# Reading a minibinder interface, mutation by mutation

The target is tumor necrosis factor alpha-induced protein 8-like protein 3, from a tetrapod, possibly a single domain of it.

Target sequence: MDTDSGDLSEGELSPEKEYNRNKKEAHKILKDLIKVAVKVGILYRNNQFSPEELEIVEKFRKRLNQTAMTAVSFYEVEYTFDKNVLSGLLHECKDLLHDLVQRHLTPKSHSRINRVFNHFADVDFLSALYSPEGNCRQYLKRICEGINKLLDDRII

The site is mostly helical. It includes a stretch from Arg63 to Val77, an adjoining loop bearing Glu78, Tyr79, Thr80 and Asp82, and further helical residues such as Val85, Leu89, Asn148, Leu151 and Asp152. A 91-residue minibinder faces it with its second and third helices.

Starting binder: MSEEEREVLELLKLFLEKIYEVFGDKFRELVRYAEGFSFYQKAKIGRGVTISREELLEDFEEFVDSLKRKHPEISEKEIKELKEFLKRLAR

Co-folded model of the target and the binder:
């Protein structure tokens, strides 16, 4: 995986480009994320979730919120960073999402969920992203700004 | 839940309440960072990590010092209030 950021033209300051060696891979992860979010959003708006599944929605929202707050806290309070805890939280979010959509979406959608969460939960990726001596601090900052905005808007 | 785990959870609750009291109307993001810190400590307990009272109090001190270093907008009065609170917890 090439971590050299010298190839970034229009996206040289994009957090996604810095933690991804390959622009093609970054686009695939973003596409998968959008497709999953749209499908889940449609199911929710159309009242397709059973009462039991709605309980899973609340568990997922809570765990995602906790994960988001932990991620920005690790950025802000650097000494606390723990790749295994953050990876574990992301895997828990992944598992809840699989459980939520298992009766609604196809195996292809489950593969998209895996690609997105496994990418972000990869401990080598997280270590590189959060490294104080690495070249990703600028991109981590932009990611955390985005997370904070989502938290402020109560989207997550 | 062990008595030791209960004490740690109580200390986390008291710390967050103080953070909210000092920062809550003024610095919503700092409160959020403290909430993330609290979830992290709880996640360690859930993974089987034992956290002593002394270790947690040291982490509270380092957390406050870290915020001060990154956020010059925090007043000396606010830092002093947090530090005095931590001294009371250490008794």

All structures and binding outcomes here are computed predictions, not measurements. Each step mutates the binder and is compared with the reference, the best design up to that point.

## 1. Phe39Trp

Q: Phe39, in the binder's second helix, rests against target Gln66. Could Phe39Trp give the binder a tighter hold?

A: No, the predicted hold is far looser, and no reliable bound arrangement emerges. The larger double ring may not fit this space.

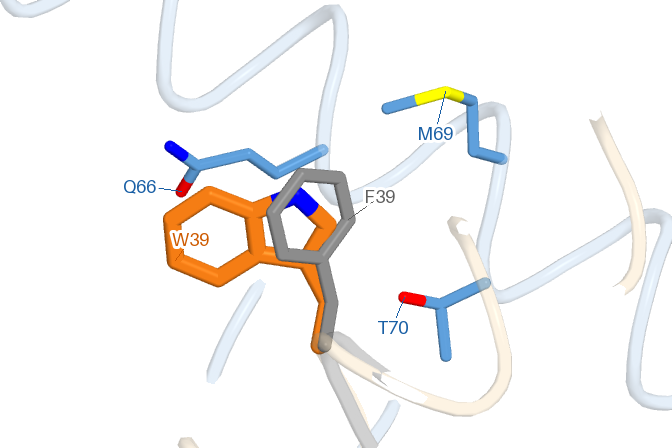
Phe39Trp with target Gln66, Met69 and Thr70, showing the old side chain in gray, the new in orange and target residues in blue. Dashes in these pictures mark polar contacts in a single prediction; the description keeps to bonds found in a majority of the models.

## 2. Tyr33Leu

Q: Tyr33, in the second helix, contacts target Val72 and Glu76, and its backbone hydrogen-bonds to Ser73. Is binding enhanced by Tyr33Leu?

A: Yes, predicted binding is enhanced, and this becomes the reference. Leucine keeps those contacts and also packs against Ser73. Binder Gly36 gains a hydrogen bond to target Thr70 and binder Phe39 reaches target Arg63, although binder Arg32, Phe37 and Lys70 each give up a contact. A smaller hydrophobic side chain probably lets the helix settle better.

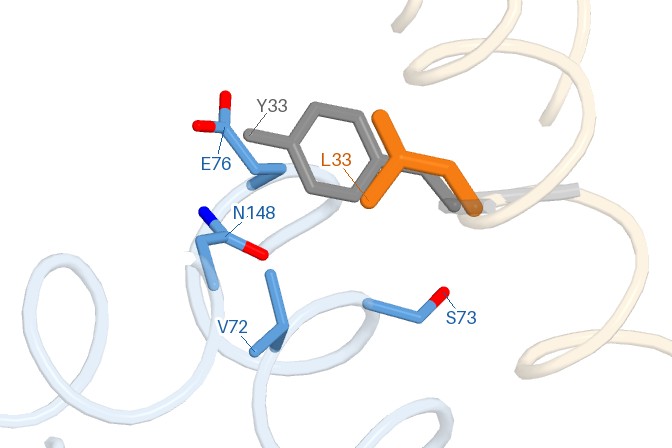
Tyr33Leu with target Val72, Ser73, Glu76 and Asn148.

## 3. Lys44Arg

Q: Lys44, further along the second helix, only grazes target Asp82 and Val85. Does Lys44Arg impair binding?

A: Yes, modelled binding is impaired. Arginine brushes Val85 alone, and binder Tyr40 loses its hydrogen bond to target Asp82. The charge is unchanged, so the broader tip may be what disturbs this corner.

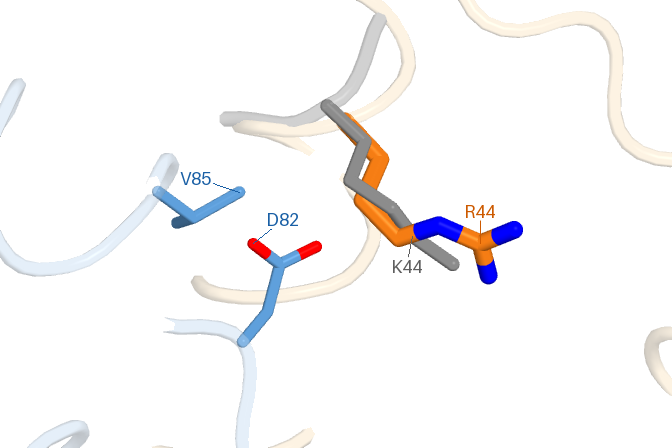
Lys44Arg with target Asp82 and Val85.

## 4. Leu33Ala

Q: The binder's Leu33 sits against target Val72, Ser73 and Glu76. With Leu33Ala, is binding tightened or loosened?

A: Greatly loosened, by the look of the prediction. Alanine retains Glu76 and the backbone bond to Ser73, but stops packing against Val72 and Ser73. Despite some gains elsewhere, the contacts that binder Gly36 and Phe39 acquired with leucine disappear. Tyrosine seems too large here and alanine too small.

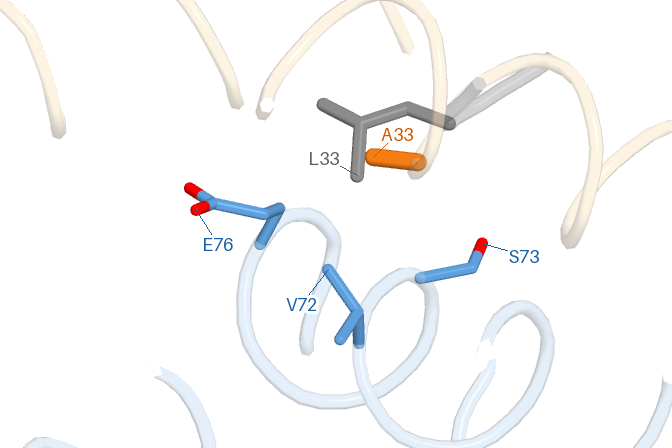
Leu33Ala with target Val72, Ser73 and Glu76.

## 5. Arg32Phe

Q: Arg32, in the second helix, lies against target Met69 and Leu151, hydrogen-bonds to Asn148 and forms a salt bridge with Asp152. Would Arg32Phe be a step backward?

A: Yes, predicted binding worsens sharply, leaving the binder's placement uncertain. Phenylalanine offers hydrophobic surface but can make neither polar interaction, which probably explains the loss.

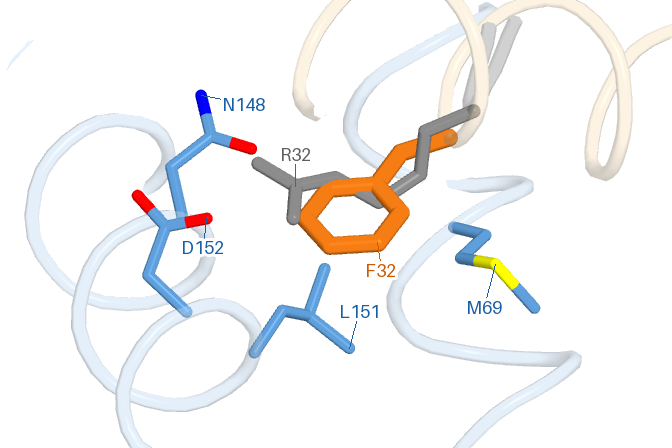
Arg32Phe with target Met69, Asn148, Leu151 and Asp152.

## 6. Asp59Glu

Q: Asp59, in the third helix, hydrogen-bonds through its backbone to target Tyr79. Is Asp59Glu likely to be harmful to binding?

A: Yes, it is predicted to be harmful. That bond survives, but those from binder Gly36 to target Thr70 and from binder Tyr40 to target Asp82 are lost. The contacts do not show why a longer side chain has this effect.

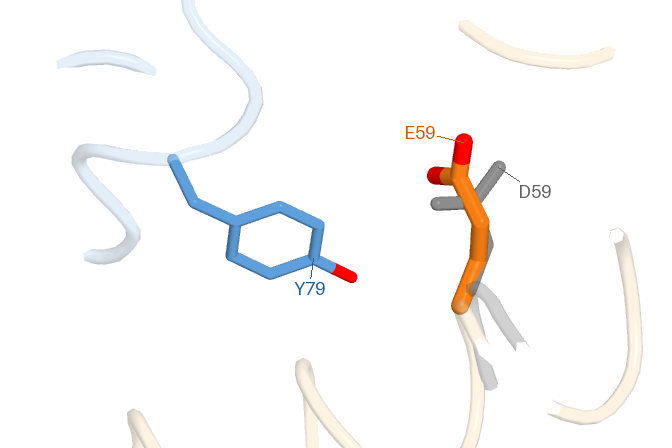
Asp59Glu with target Tyr79.

## 7. Asp59Pro

Q: Could Asp59Pro, at that same backbone contact with target Tyr79, give a tighter hold?

A: No, the computed hold is much looser, with no trustworthy complex. Proline lacks the amide hydrogen used in helical bonding and may distort the third helix.

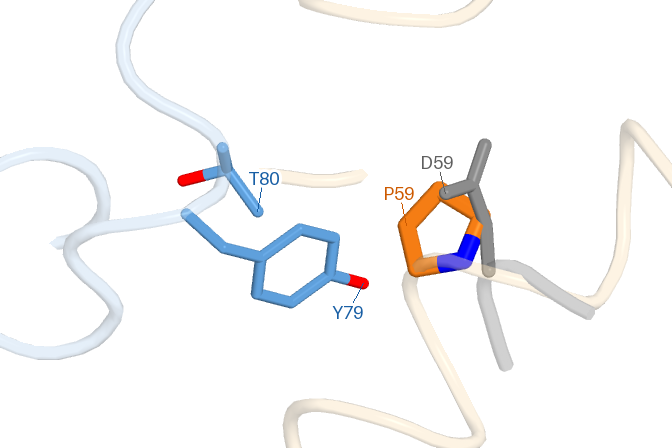
Asp59Pro laid onto the earlier design's pose, with target Tyr79 and Thr80.

## 8. Lys44Trp

Q: Binder Lys44 sits just within reach of target Asp82 and Val85. Is binding enhanced by Lys44Trp?

A: No, predicted binding is greatly diminished, and the binder finds no convincing position. Tryptophan removes a positive charge near Asp82 and adds rigid bulk, and either could be responsible.

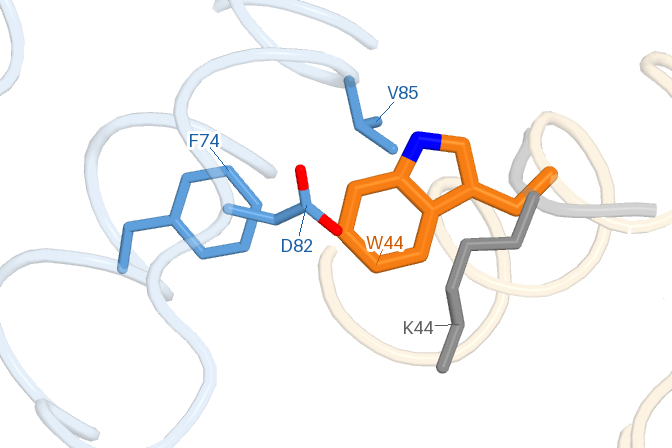
Lys44Trp laid onto the earlier design's pose, with target Phe74, Asp82 and Val85.

## 9. Glu62Ala

Q: Glu62, in the third helix, leans on target Tyr79. Does Glu62Ala impair binding?

A: No; predicted binding is left about intact, and the reference stays. Alanine still meets Tyr79, though binder Leu33 loses its backbone bond to target Ser73. The acidic group appears dispensable in this design.

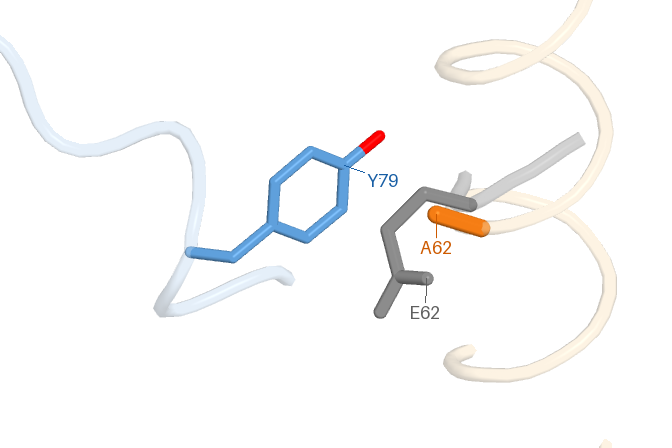
Glu62Ala with target Tyr79.

## 10. Arg32Glu

Q: Binder Arg32 pairs with target Asp152 and Asn148 while touching Met69 and Leu151. With Arg32Glu, is binding tightened or loosened?

A: Loosened severely in the prediction, which yields no dependable docking. Reversing the charge presumably turns attraction to Asp152 into repulsion.

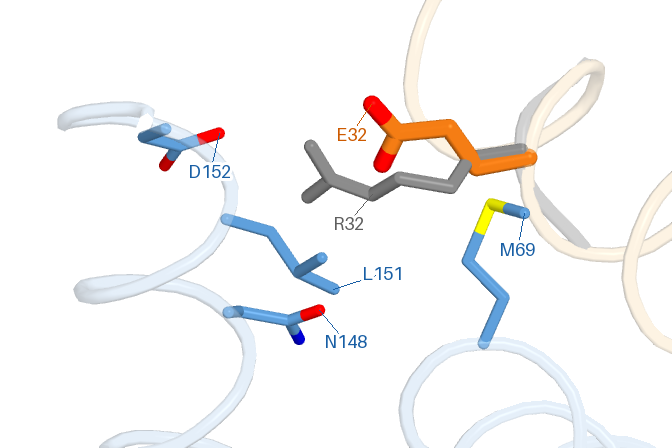
Arg32Glu laid onto the earlier design's pose, with target Met69, Asn148, Leu151 and Asp152.

## 11. Glu35Lys

Q: Glu35, in the second helix, lies against target Met69. Would Glu35Lys be a step backward?

A: No, the prediction is more like standing still, and the mutation is not kept. Lysine also contacts Met69, while binder Phe39 slips off target Arg63. Methionine probably meets the carbon stem that both side chains share, so charge matters little.

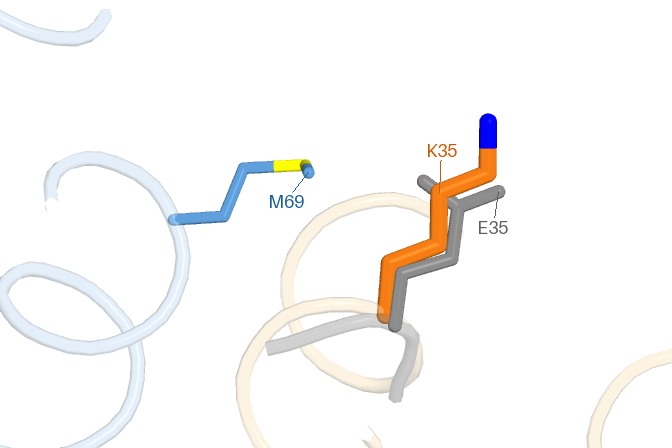
Glu35Lys with target Met69.

## 12. Phe63Leu

Q: The binder's Phe63, in the third helix, packs against target Val77 and makes a backbone hydrogen bond to Tyr79. Is Phe63Leu likely to be harmful?

A: Yes, very harmful to predicted binding, and no credible bound structure results. Leucine is also hydrophobic, so the ring's size and flat shape may be what counts, at the interface or within the binder's core.

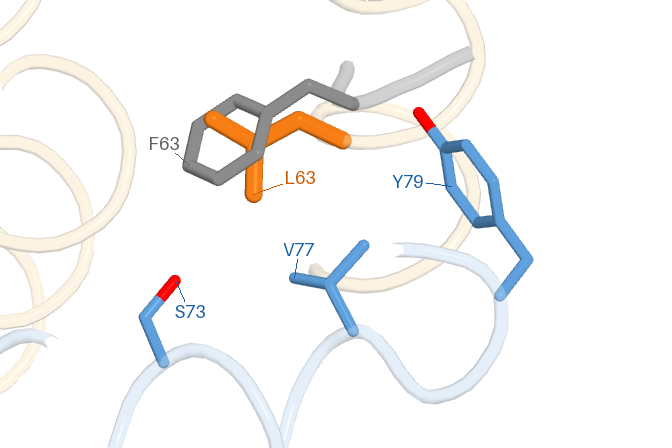
Phe63Leu with target Ser73, Val77 and Tyr79.

## 13. Arg32Asn

Q: Binder Arg32 spans target Met69, Asn148, Leu151 and Asp152. Could Arg32Asn give a tighter hold?

A: No, a far looser hold is predicted, again without a reliable placement. Asparagine can hydrogen-bond but is short and neutral. All three replacements point to a need for both reach and positive charge.

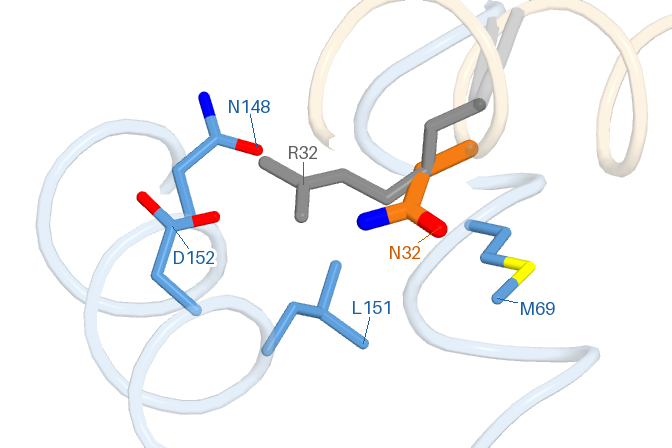
Arg32Asn with target Met69, Asn148, Leu151 and Asp152.

## 14. Ser66Ala

Q: The binder's Ser66, in the third helix, makes only glancing contact with target Val77 and Tyr79. Is binding enhanced by Ser66Ala?

A: Yes, modelled binding is enhanced, and this becomes the reference, with Tyr33Leu retained. Alanine packs against Val77, as binder Leu33 now does, and binder Phe37 and Tyr40 gain contact with target Tyr79. Leu33 loses its bond to target Ser73 and Phe37 leaves target Thr80, but binder Glu29 no longer sits near the like charge of target Asp152. Dropping the hydroxyl probably suits the nonpolar valine, and alanine also favors helices.

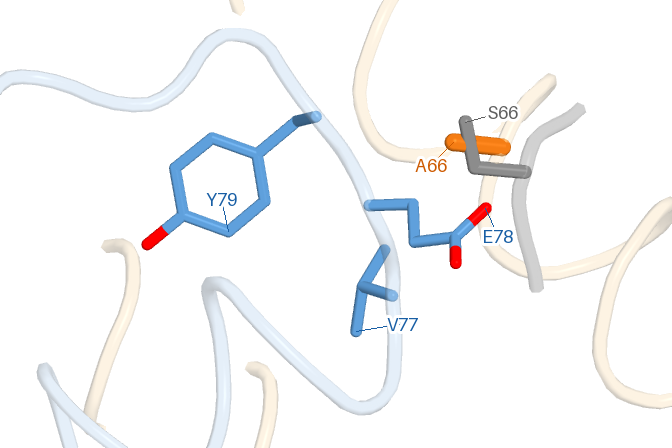
Ser66Ala with target Val77, Glu78 and Tyr79.

## 15. Leu67Phe

Q: Leu67, next along the third helix, also touches target Val77. Does Leu67Phe impair binding?

A: Yes, predicted binding is badly impaired. Phenylalanine makes no stable contact with the target. Amid other shifts, binder Leu33 leaves target Val77, binder Phe37 moves from target Tyr79 to Thr80, and binder Arg32 loses its bond to target Asn148. The ring probably crowds the cluster around Val77.

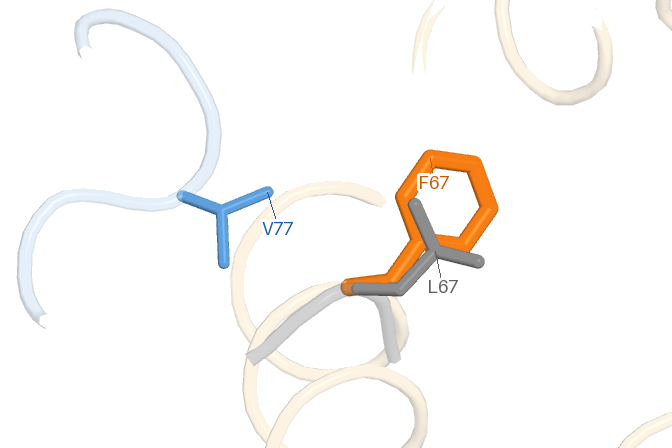
Leu67Phe with target Val77.

## 16. His71Phe

Q: His71, in a binder loop, only skims target Glu76. With His71Phe, is binding tightened or loosened?

A: Seemingly neither in the prediction, so histidine stays. Phenylalanine skims Glu76 and Val77, apparently too peripheral to add useful packing.

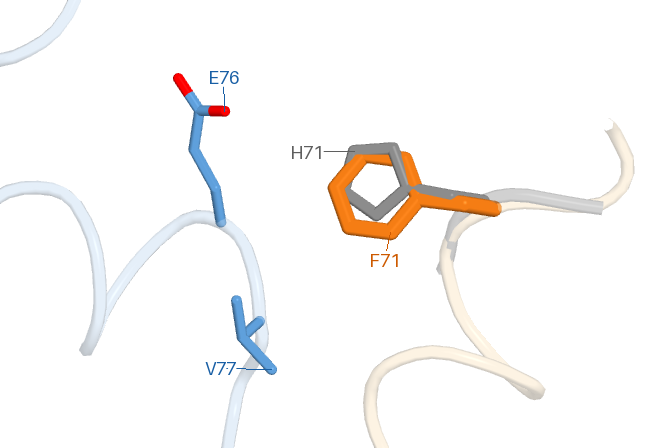
His71Phe with target Glu76 and Val77.

## 17. Lys44His

Q: Binder Lys44 lies at the fringe of target Asp82 and Val85. Would Lys44His be a step backward?

A: Yes, predicted binding worsens greatly, and the binder's position becomes unclear. Lysine's faint contacts hardly explain this. Since arginine costs less than either ring, positive charge and flexibility may both help.

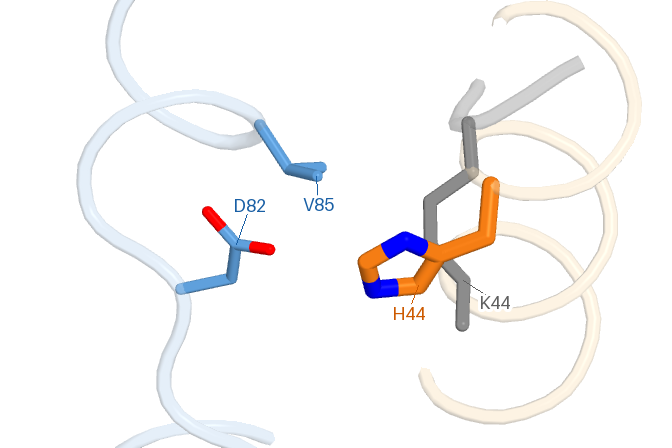
Lys44His with target Asp82 and Val85.

## 18. Lys70Ile

Q: The binder's Lys70, in the third helix, lies along target Val77 and Glu78 and forms a salt bridge with Glu78. Is Lys70Ile likely to be harmful?

A: Yes, it is predicted to be very harmful. Isoleucine contacts target Glu76 instead, and the salt bridge is gone. Binder Leu33 leaves target Val77, while binder Phe37 and Tyr40 shift from target Tyr79 to Thr80. Lysine's charge and reach probably help hold this loop in place.

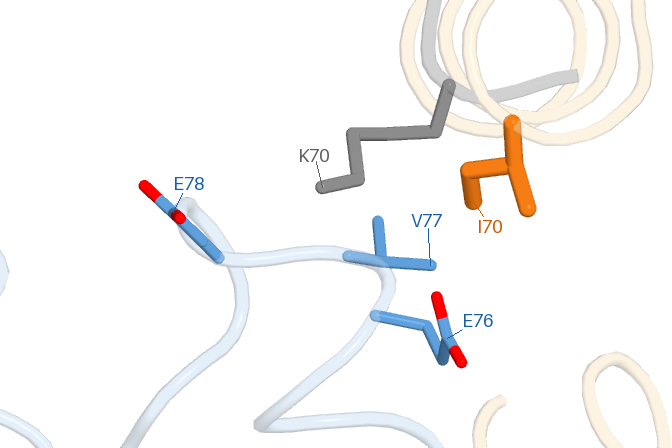
Lys70Ile with target Glu76, Val77 and Glu78.

## The resulting design

The best design combines Tyr33Leu/Ser66Ala. It is predicted to bind far better than the starting binder, and its interface is modelled with confidence.

Final binder: MSEEEREVLELLKLFLEKIYEVFGDKFRELVRLAEGFSFYQKAKIGRGVTISREELLEDFEEFVDALKRKHPEISEKEIKELKEFLKRLAR

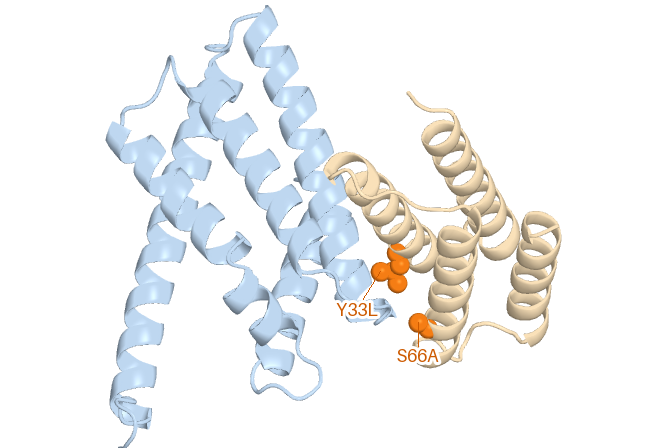
The whole final complex, with the target in pale blue, the binder in pale orange and side chains that differ from the start as orange spheres.

## What this target wants

The predictions favor a closely fitted nonpolar cluster around target Val77. The binder supplies a medium-sized leucine at 33, an aromatic ring at 63, a small alanine at 66 and a leucine at 67. Size appears decisive, so avoid shrinking Leu33 or Phe63, or enlarging Leu67.

They also favor long, positive side chains facing acidic partners: binder Arg32 with target Asp152, and binder Lys70 with target Glu78. Binder Lys44, near target Asp82, is best kept despite its light contact.

Binder Phe39 lies against target Arg63, Gln66 and Leu89, where the predictions prefer it to tryptophan. Binder Phe37 and Tyr40 pack against target Tyr79, and Tyr40 also hydrogen-bonds to Asp82, though neither binder residue is tested by mutation.

Binder positions 35, 62 and 71 each tolerate the one change tried, although the test at 62 precedes Glu62's hydrogen bonds to target Thr80 in the final design. At binder position 59, the predictions favor keeping aspartate and avoiding glutamate and, above all, proline.